Biochemist: The target is a DUF4240 domain-containing protein from Bacillota, or possibly one domain of it: MGAFSIDAENFEWINGSKDDQEDLCLHGKAIAYIGNVKLEYNATVSATALYLLKTLTENHIINTDNQMLPCCGFFYIPNEELNNVVISGCPNGIDWSVIHDGDKVILELEDGTKESVAIEDYRKVVYNFADKVEAFYNSCSPKVLPKEDFDRNGYLAFWNEWHRRRQENSVRLT

The starting minibinder is: QRRHNTPEHQKSAKESLAEKIVTEELRKLGGRYTREEAVARTLEVWAELGLDDPDAARAQAEKVIEYLR

Backbone model:
Amino acid sequence: MGAFSIDAENFEWINGSKDDQEDLCLHGKAIAYIGNVKLEYNATVSATALYLLKTLTENHIINTDNQMLPCCGFFYIPNEELNNVVISGCPNGIDWSVIHDGDKVILELEDGTKESVAIEDYRKVVYNFADKVEAFYNSCSPKVLPKEDFDRNGYLAFWNEWHRRRQENSVRLT
Amino acid sequence: QRRHNTPEHQKSAKESLAEKIVTEELRKLGGRYTREEAVARTLEVWAELGLDDPDAARAQAEKVIEYLR
């Protein structure tokens, strides 16, 4: 095992269905390894993917914001420009810190265990996870967008932020 | 599945719904409100949803104000 890996299995929509045109938040069993520590949780893996994408350029400190493997995501709350989203959900989950240090990130668990990962390797792991989640959305029937403008804009902002961050480092790090 | 139907998740769902409602309403006001007015509106939304935790509602109002800055 590398210093960091993450995968998900048993993708499902909120009612256990394999396809649901109205559920916008994908669930699954997330399995992460930070060093030799296994972390697994039935998570909102769509939120996990976005949170991991954020950590490609931003620090995340354990238990100060989102959980990296969050239990729930109930609503997407867009910003005015529709290029950032807040995923509002319950506070439960499994979390760890991701701290940038030059050309690497430090993953720190609650007990103080630390793993150092080169940013290039971290990015590949994050991209692979995010791409797997997006591929599942694409394999399902097209979503019926919410009727309410605010809710529809929240979902649009989610993908706008996702795609921006997914592409952000593939060009600029040279 | 059953975890999402617990009383704790139902309460969290209502809290998240309140966050959405208050964010949408305060955004329409375009900053034309005091901090006290944002808190008062949040308390009203919480009450309408059957939530009874004034300190949590105040914390949510502060969080929403920060979103809108």
């Amino acid at each position: 095992m590398g210093a960091f890996s993450i995968d998900a299995e048993n993708f499902e929509w909120i009612n256990g269905s394999k396809d649901d045109q109205e559920d916008l938040c994908l669930h699954g069993k997330a399995i992460a390894y930070i060093g030799n520590v296994k972390l697994e949780y039935n998570a909102t893996v769509s939120a996990t993917a976005l949170y991991l994408l954020k950590t490609l350029t931003e620090n995340h400190i354990i238990n100060t914001d989102n959980q990296m493997l969050p239990c729930c995501g109930f609503f997407y709350i867009p910003n005015e420009e529709l290029n950032n989203v807040v995923i509002s959900g319950c506070p439960n989950g499994i979390d760890w810190s991701v701290i940038h240090d030059g050309d690497k990130v430090i993953l720190e668990l609650e007990d103080g265990t630390k793993e150092s990962v080169a940013i290039e390797d971290y990015r590949k792991v994050v991209y692979n996870f995010a791409d797997k989640v997006e591929a599942f959305y694409n394999s399902c029937s097209p979503k019926v967008l919410p009727k309410e403008d605010f809710d529809r804009n929240g979902y649009l902002a989610f993908w706008n932020e996702w795609h921006r961050r997914r592409q952000e480092n593939s060009v600029r790090l040279t | 599945q059953r975890r999402h139907n617990t009383p704790e998740h139902q309460k969290s769902a209502k809290e998240s719904l309140a966050e959405k409602i208050v964010t949408e309403e305060l955004r329409k006001l375009g900053g034309r409100y005091t901090r006290e007015e944002a808190v008062a509106r949040t308390l009203e939304v919480w009450a309408e949803l059957g939530l009874d935790d004034p300190d949590a509602a105040r914390a949510q109002a502060e969080k929403v104000i920060e979103y809108l800055r």

Structural biologist: Every structure and outcome here is a computational prediction, and nothing has been measured in a lab.

Biochemist: What does E19Q, in the binder's first helix, do?

Structural biologist: It is predicted to be beneficial, so it enters the parent sequence. Like the glutamate, Gln19 rests against target Ile77 and hydrogen-bonds to Ser88. In the third helix, binder Tyr67 gains hydrogen bonds to the target backbone at Ile77 and Asn79. A neutral amide may sit more comfortably than a charge beside the greasy Ile77.

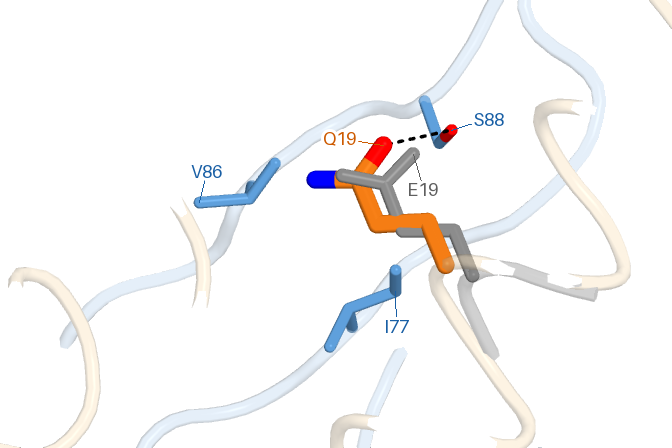
E19Q near target Ile77, Val86 and Ser88, with the old side chain gray, the new one orange and target residues blue. Dashes in these pictures mark polar contacts in a single prediction; a bond that most other predictions lack is treated as absent in the text.

Biochemist: What about R3K with A13P?

Structural biologist: That mutant is predicted to bind far worse, with no reliable placement on the target. In the parent, Arg3 in the N-terminal loop hydrogen-bonds to target His27 and the Cys71 backbone, while Ala13 touches Phe74. I suspect proline disrupts the first helix, though the substitutions aren't separated.

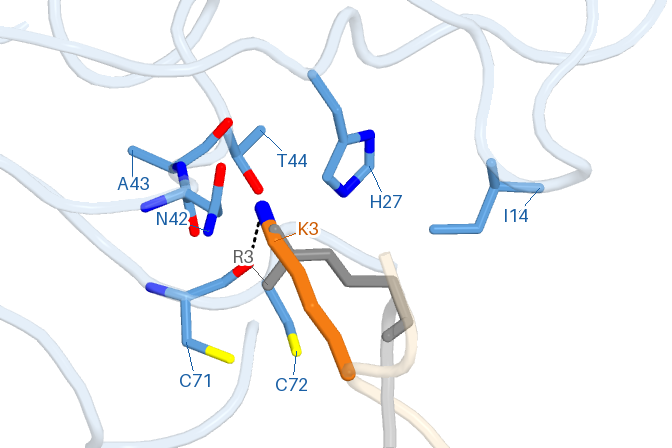
R3K with target residues including His27, Cys71 and Cys72.

Biochemist: And E24V, further along that helix?

Structural biologist: It is predicted to be deleterious. Valine keeps the glutamate's contact with target Phe150, but binder Lys20 loses touch with Ile77. A short side chain branched at the beta carbon may fit here less well, and it also favors helices less.

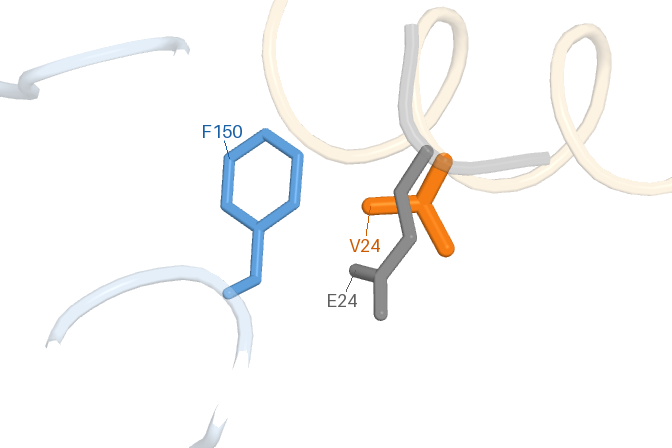
E24V beside target Phe150.

Biochemist: How does R3S with Y67H fare?

Structural biologist: The pair is predicted to be neutral, and the parent sequence stays. Ser3 gives up the arginine's contacts, which suggests they are dispensable unless other gains offset them. His67 preserves the tyrosine's backbone hydrogen bonds to target Ile77, Pro78 and Asn79, while its packing shifts from Ile77 toward Asn84 and Val85.

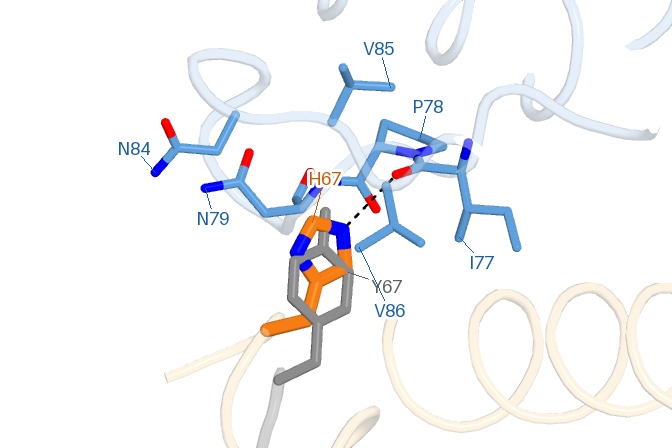
Y67H among target Ile77, Pro78, Asn79, Asn84, Val85 and Val86.

Biochemist: Suppose we combine E24R and Y67W.

Structural biologist: This mutant is predicted to bind better, and both substitutions carry forward. Arg24 still lies against target Phe150 and adds a salt bridge to Glu148, which glutamate could not make. Trp67 keeps only the Pro78 backbone hydrogen bond, but its broad ring covers Pro78, Asn79 and Asn84 through Val86. Either change could account for the gain.

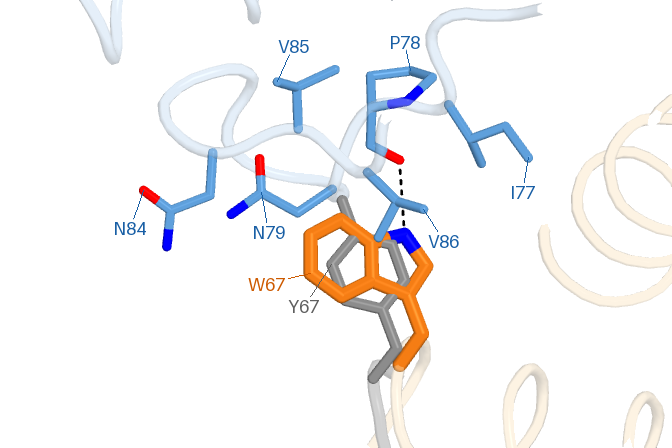
Y67W with target Ile77 through Asn79 and Asn84 through Val86.

Biochemist: What happens with S16A, in the middle of the first helix?

Structural biologist: It is predicted to be neutral, so serine stays. Ser16 nestles against target Phe74, Phe75 and Ser88, hydrogen-bonding to Ser88 and the Gly89 backbone. Alanine loses the Gly89 bond but keeps the packing and bonds to Ser88 through its own backbone. The hydroxyl seems optional.

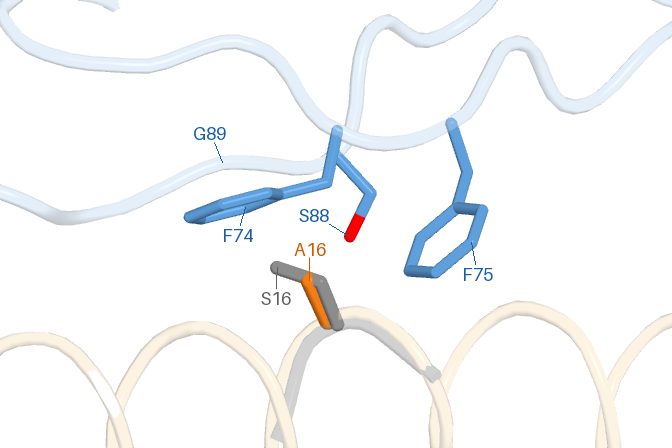
S16A near target Phe74, Phe75, Ser88 and Gly89.

Biochemist: What do H4V and K20Y do together?

Structural biologist: They are predicted to be strongly deleterious. Val4 loses the histidine's contact with target Cys72. Lys20 lays its hydrocarbon stem across target Phe75, Ile77 and Phe150 and ends in a salt bridge to Asp151. Tyrosine leaves Ile77 and offers Asp151 only a hydrogen bond. The missing charge is a plausible cause, though H4V may contribute.

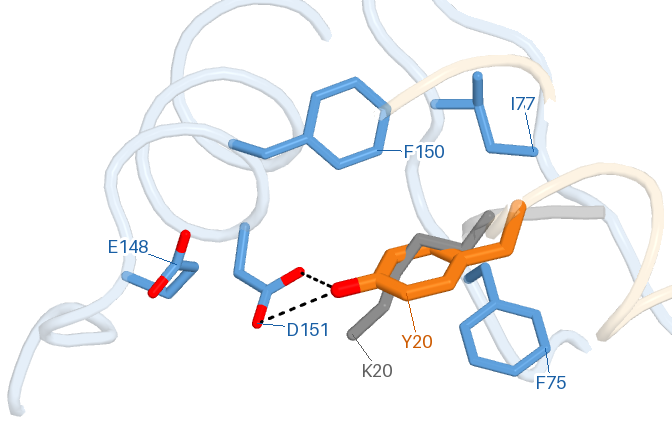
K20Y with target Phe75, Ile77, Glu148, Phe150 and Asp151.

Biochemist: And A13S with T23V?

Structural biologist: That mutant is predicted to bind much worse. Ser13 still touches target Phe74, and Val23 meets Ile77 and Phe150 as threonine does. Binder Trp67 loses its hydrogen bond to the Pro78 backbone, but the contacts don't really explain so large a drop.

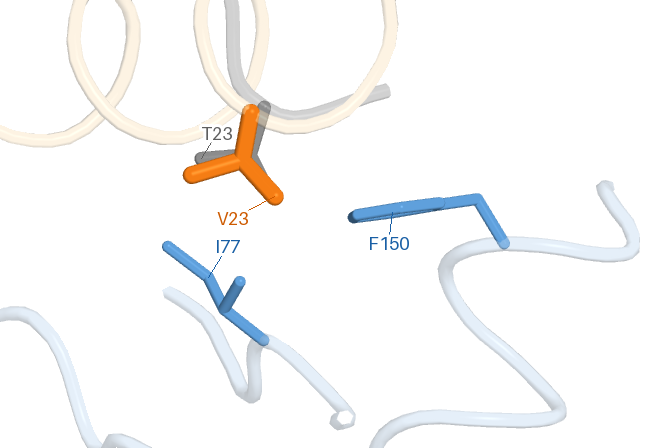
T23V beside target Ile77 and Phe150.

Biochemist: What is the effect of S12D?

Structural biologist: Binding is predicted to be worse. Ser12, early in the first helix, touches target Phe74 and Cys90, while aspartate keeps only Cys90. A carboxylate is probably costly to shield from water on this nonpolar patch, where it gains no salt bridge.

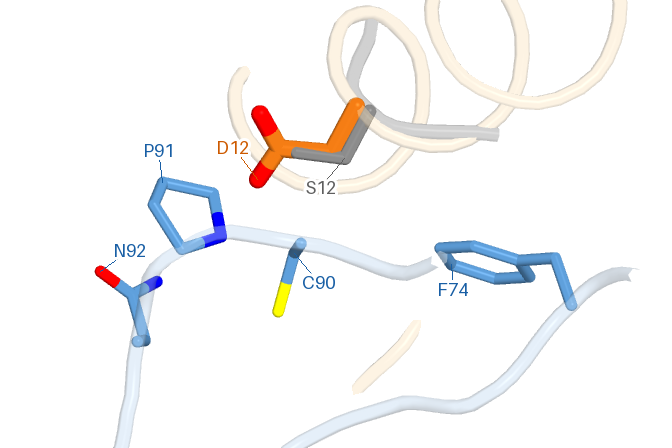
S12D near target Phe74, Cys90, Pro91 and Asn92.

Biochemist: How about H9M and T23W, toward opposite ends of that helix?

Structural biologist: The combination is predicted to be highly deleterious, and no dependable binding mode emerges. In the parent, His9 touches target Cys71, and Thr23 sits against Ile77 and Phe150. Tryptophan may be too bulky for the threonine's space, but I can't rule out the methionine.

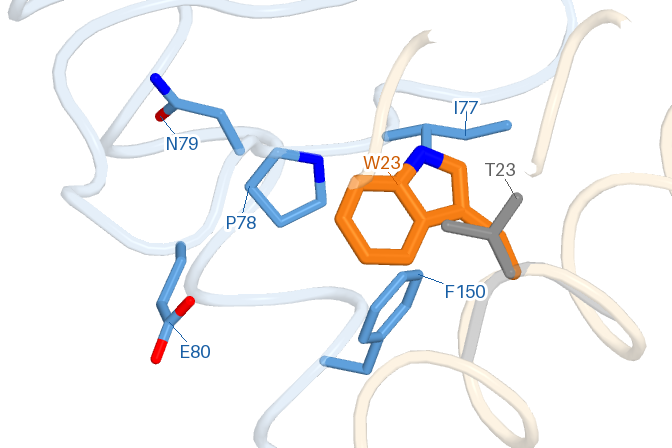
T23W, laid onto the earlier design's pose, with target Ile77, Pro78, Asn79, Glu80 and Phe150.

Biochemist: Take E8L together with R24D.

Structural biologist: This mutant is predicted to bind far worse, and its position on the target is uncertain. Leucine cannot make the hydrogen bond from binder Glu8 to target Asn92. Aspartate puts a short, negative side chain where Arg24 pairs with target Glu148. Repulsion is plausible, although glutamate is tolerated there in earlier designs, so length or E8L may matter too.

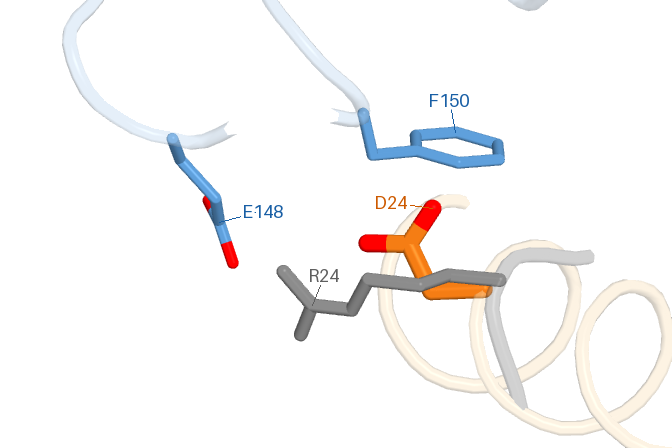
R24D, laid onto the earlier design's pose, beside target Glu148 and Phe150.

Biochemist: What comes of A13Y with G30K?

Structural biologist: They are predicted to be beneficial, and both join the parent sequence. Where alanine touches only target Phe74, Tyr13 reaches Phe75 as well, and aromatic rings pack well together. Position 30, in a binder loop, makes no lasting target contact as either glycine or lysine. Tyrosine is the likelier contributor, though it is never tested alone.

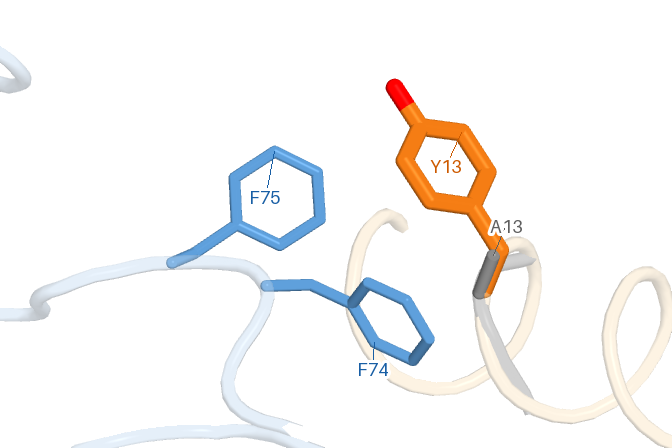
A13Y beside target Phe74 and Phe75.

Biochemist: What does S16T do?

Structural biologist: It is predicted to be severely deleterious. Threonine still contacts target Phe74, Phe75 and Ser88 and now touches Gly89, but the serine's hydrogen bonds disappear. Further along, binder Arg24 loses its salt bridge to Glu148. Since alanine is tolerated, I infer that the extra methyl group crowds a tight spot and shifts the helix.

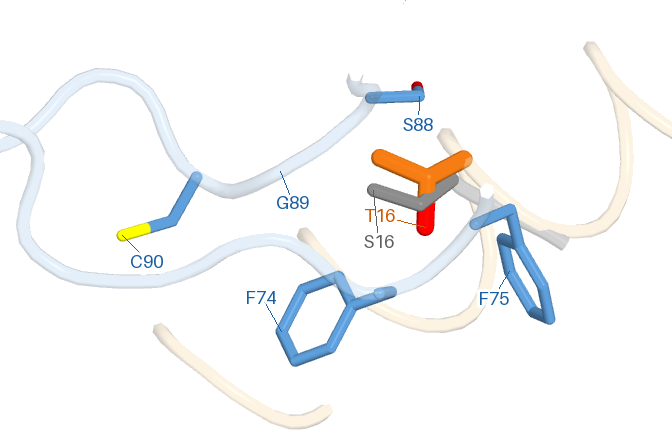
S16T with target Phe74, Phe75, Ser88, Gly89 and Cys90.

Biochemist: And isoleucine at two positions, K20I and R24I?

Structural biologist: Much worse binding is predicted. Ile20 keeps the contacts with target Phe75, Ile77 and Phe150, and Ile24 still meets Phe150. However, the salt bridges to Asp151 and Glu148 are gone, as is the hydrogen bond from binder Ser16 to Gly89. Nonpolar packing alone seems insufficient next to these acidic residues.

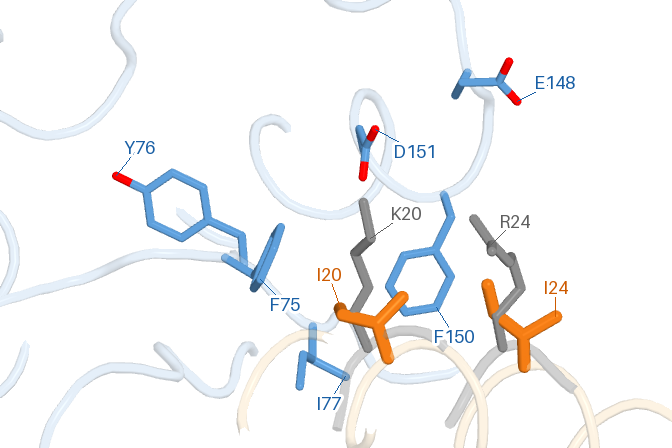
K20I and R24I with target residues including Phe75, Ile77, Glu148, Phe150 and Asp151.

Biochemist: Where does L17E with R24F come out?

Structural biologist: It is predicted to bind worse. Glu17 still touches target Phe75, but brings a charge to a ring that leucine covers with hydrocarbon. Phe24 retains the Phe150 contact and forfeits the Glu148 salt bridge. Either could hurt, and a new salt bridge from binder Arg3 to target Glu12 apparently doesn't compensate.

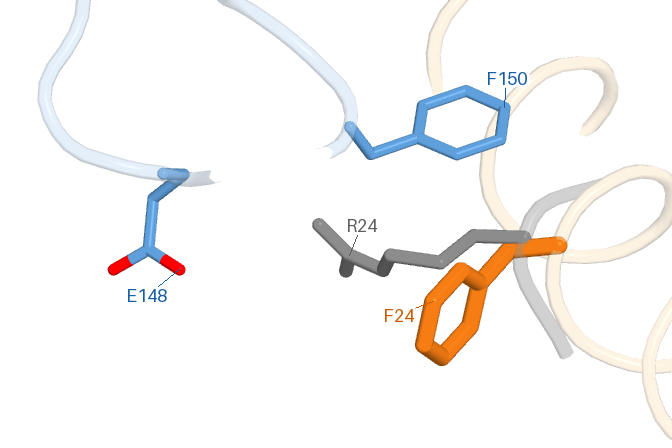
R24F beside target Glu148 and Phe150.

Biochemist: What about R27S plus W67Q?

Structural biologist: That pair is predicted to be deleterious. Arg27, late in the first helix, hydrogen-bonds to the target's Pro78 backbone and lies against Asn79, whereas serine only grazes Phe150. Of the tryptophan's contacts, Gln67 retains just Val86. Binder Lys30 gains a salt bridge to target Glu80, but losing hold of the Pro78 loop probably outweighs it.

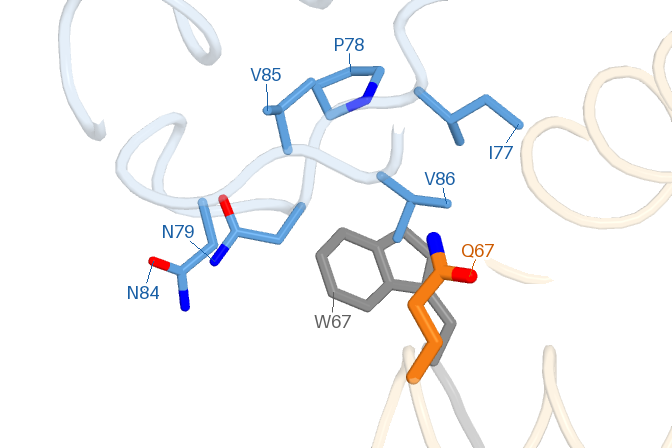
W67Q among target Ile77, Pro78, Asn79, Asn84, Val85 and Val86.

Biochemist: How do the neighboring substitutions S16D and L17V fare?

Structural biologist: They are predicted to be strongly deleterious, leaving no trustworthy model of the complex. Aspartate would force a larger, charged group into the serine's spot by target Phe74, Phe75 and Ser88, which fits the crowding inferred for threonine. Valine may also cover Phe75 less well than Leu17 does.

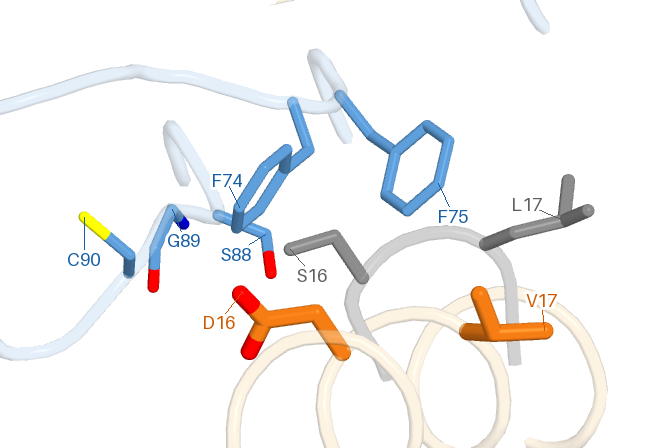
S16D and L17V with target Phe74, Phe75, Ser88, Gly89 and Cys90.

Biochemist: And L17I with Q19M?

Structural biologist: This mutant is predicted to bind worse. Ile17 keeps the contact with target Phe75 and Met19 the one with Ile77, but methionine lacks the glutamine's hydrogen bond to Ser88. Binder Ser16 also loses its Gly89 bond, and Lys20 slips off Ile77. The missing amide or the new branching at 17 could be responsible.

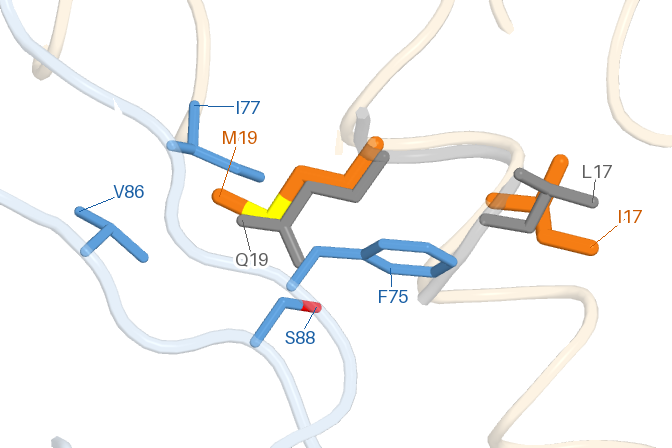
Q19M and L17I with target Phe75, Ile77, Val86 and Ser88.

Biochemist: Which design is best overall?

Structural biologist: The one carrying A13Y, Q19 from E19Q, E24R, G30K and Y67W. It has a confidently modelled interface and is predicted to bind far better than the start: QRRHNTPEHQKSYKESLAQKIVTRELRKLKGRYTREEAVARTLEVWAELGLDDPDAARAQAEKVIEWLR

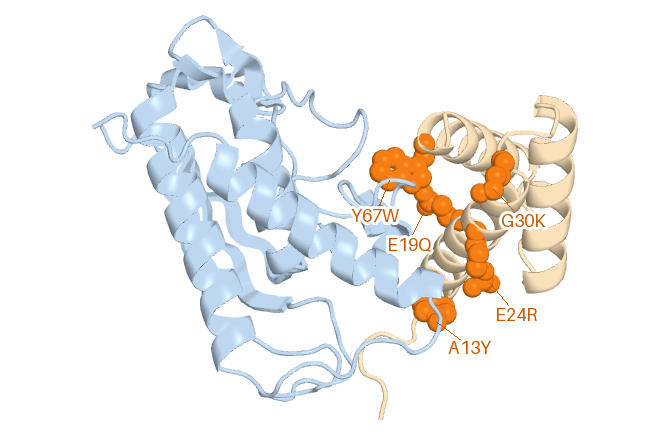
The final complex, with the target pale blue, the binder pale orange and side chains that differ from the start as orange spheres.

Biochemist: So what does this target want from a binder?

Structural biologist: The predictions favor a helix laid across the target's strand residues Phe74, Phe75, Ile77 and Ser88. On the binder, they favor an uncharged residue such as serine at 12, a tiny serine or alanine at 16, and a neutral hydrogen-bonding glutamine at 19. Tyr13 and Leu17 cover the phenylalanines, and Thr23 fits against Ile77 and Phe150.

Long, positive side chains are preferred at 20 and 24, with stems on target Phe150 and tips reaching Asp151 and Glu148. Binder Arg27 and an aromatic ring at 67, tryptophan in the best design, hold the target's Pro78 loop, with the ring extending to Val86.

The predictions argue against charge at 12, branching at 16 and valine at 24. Less certainly, because those substitutions come in pairs, they also disfavor proline in the first helix, acids at 16 or 17, bulk at 23, and trading the salt bridges for nonpolar packing.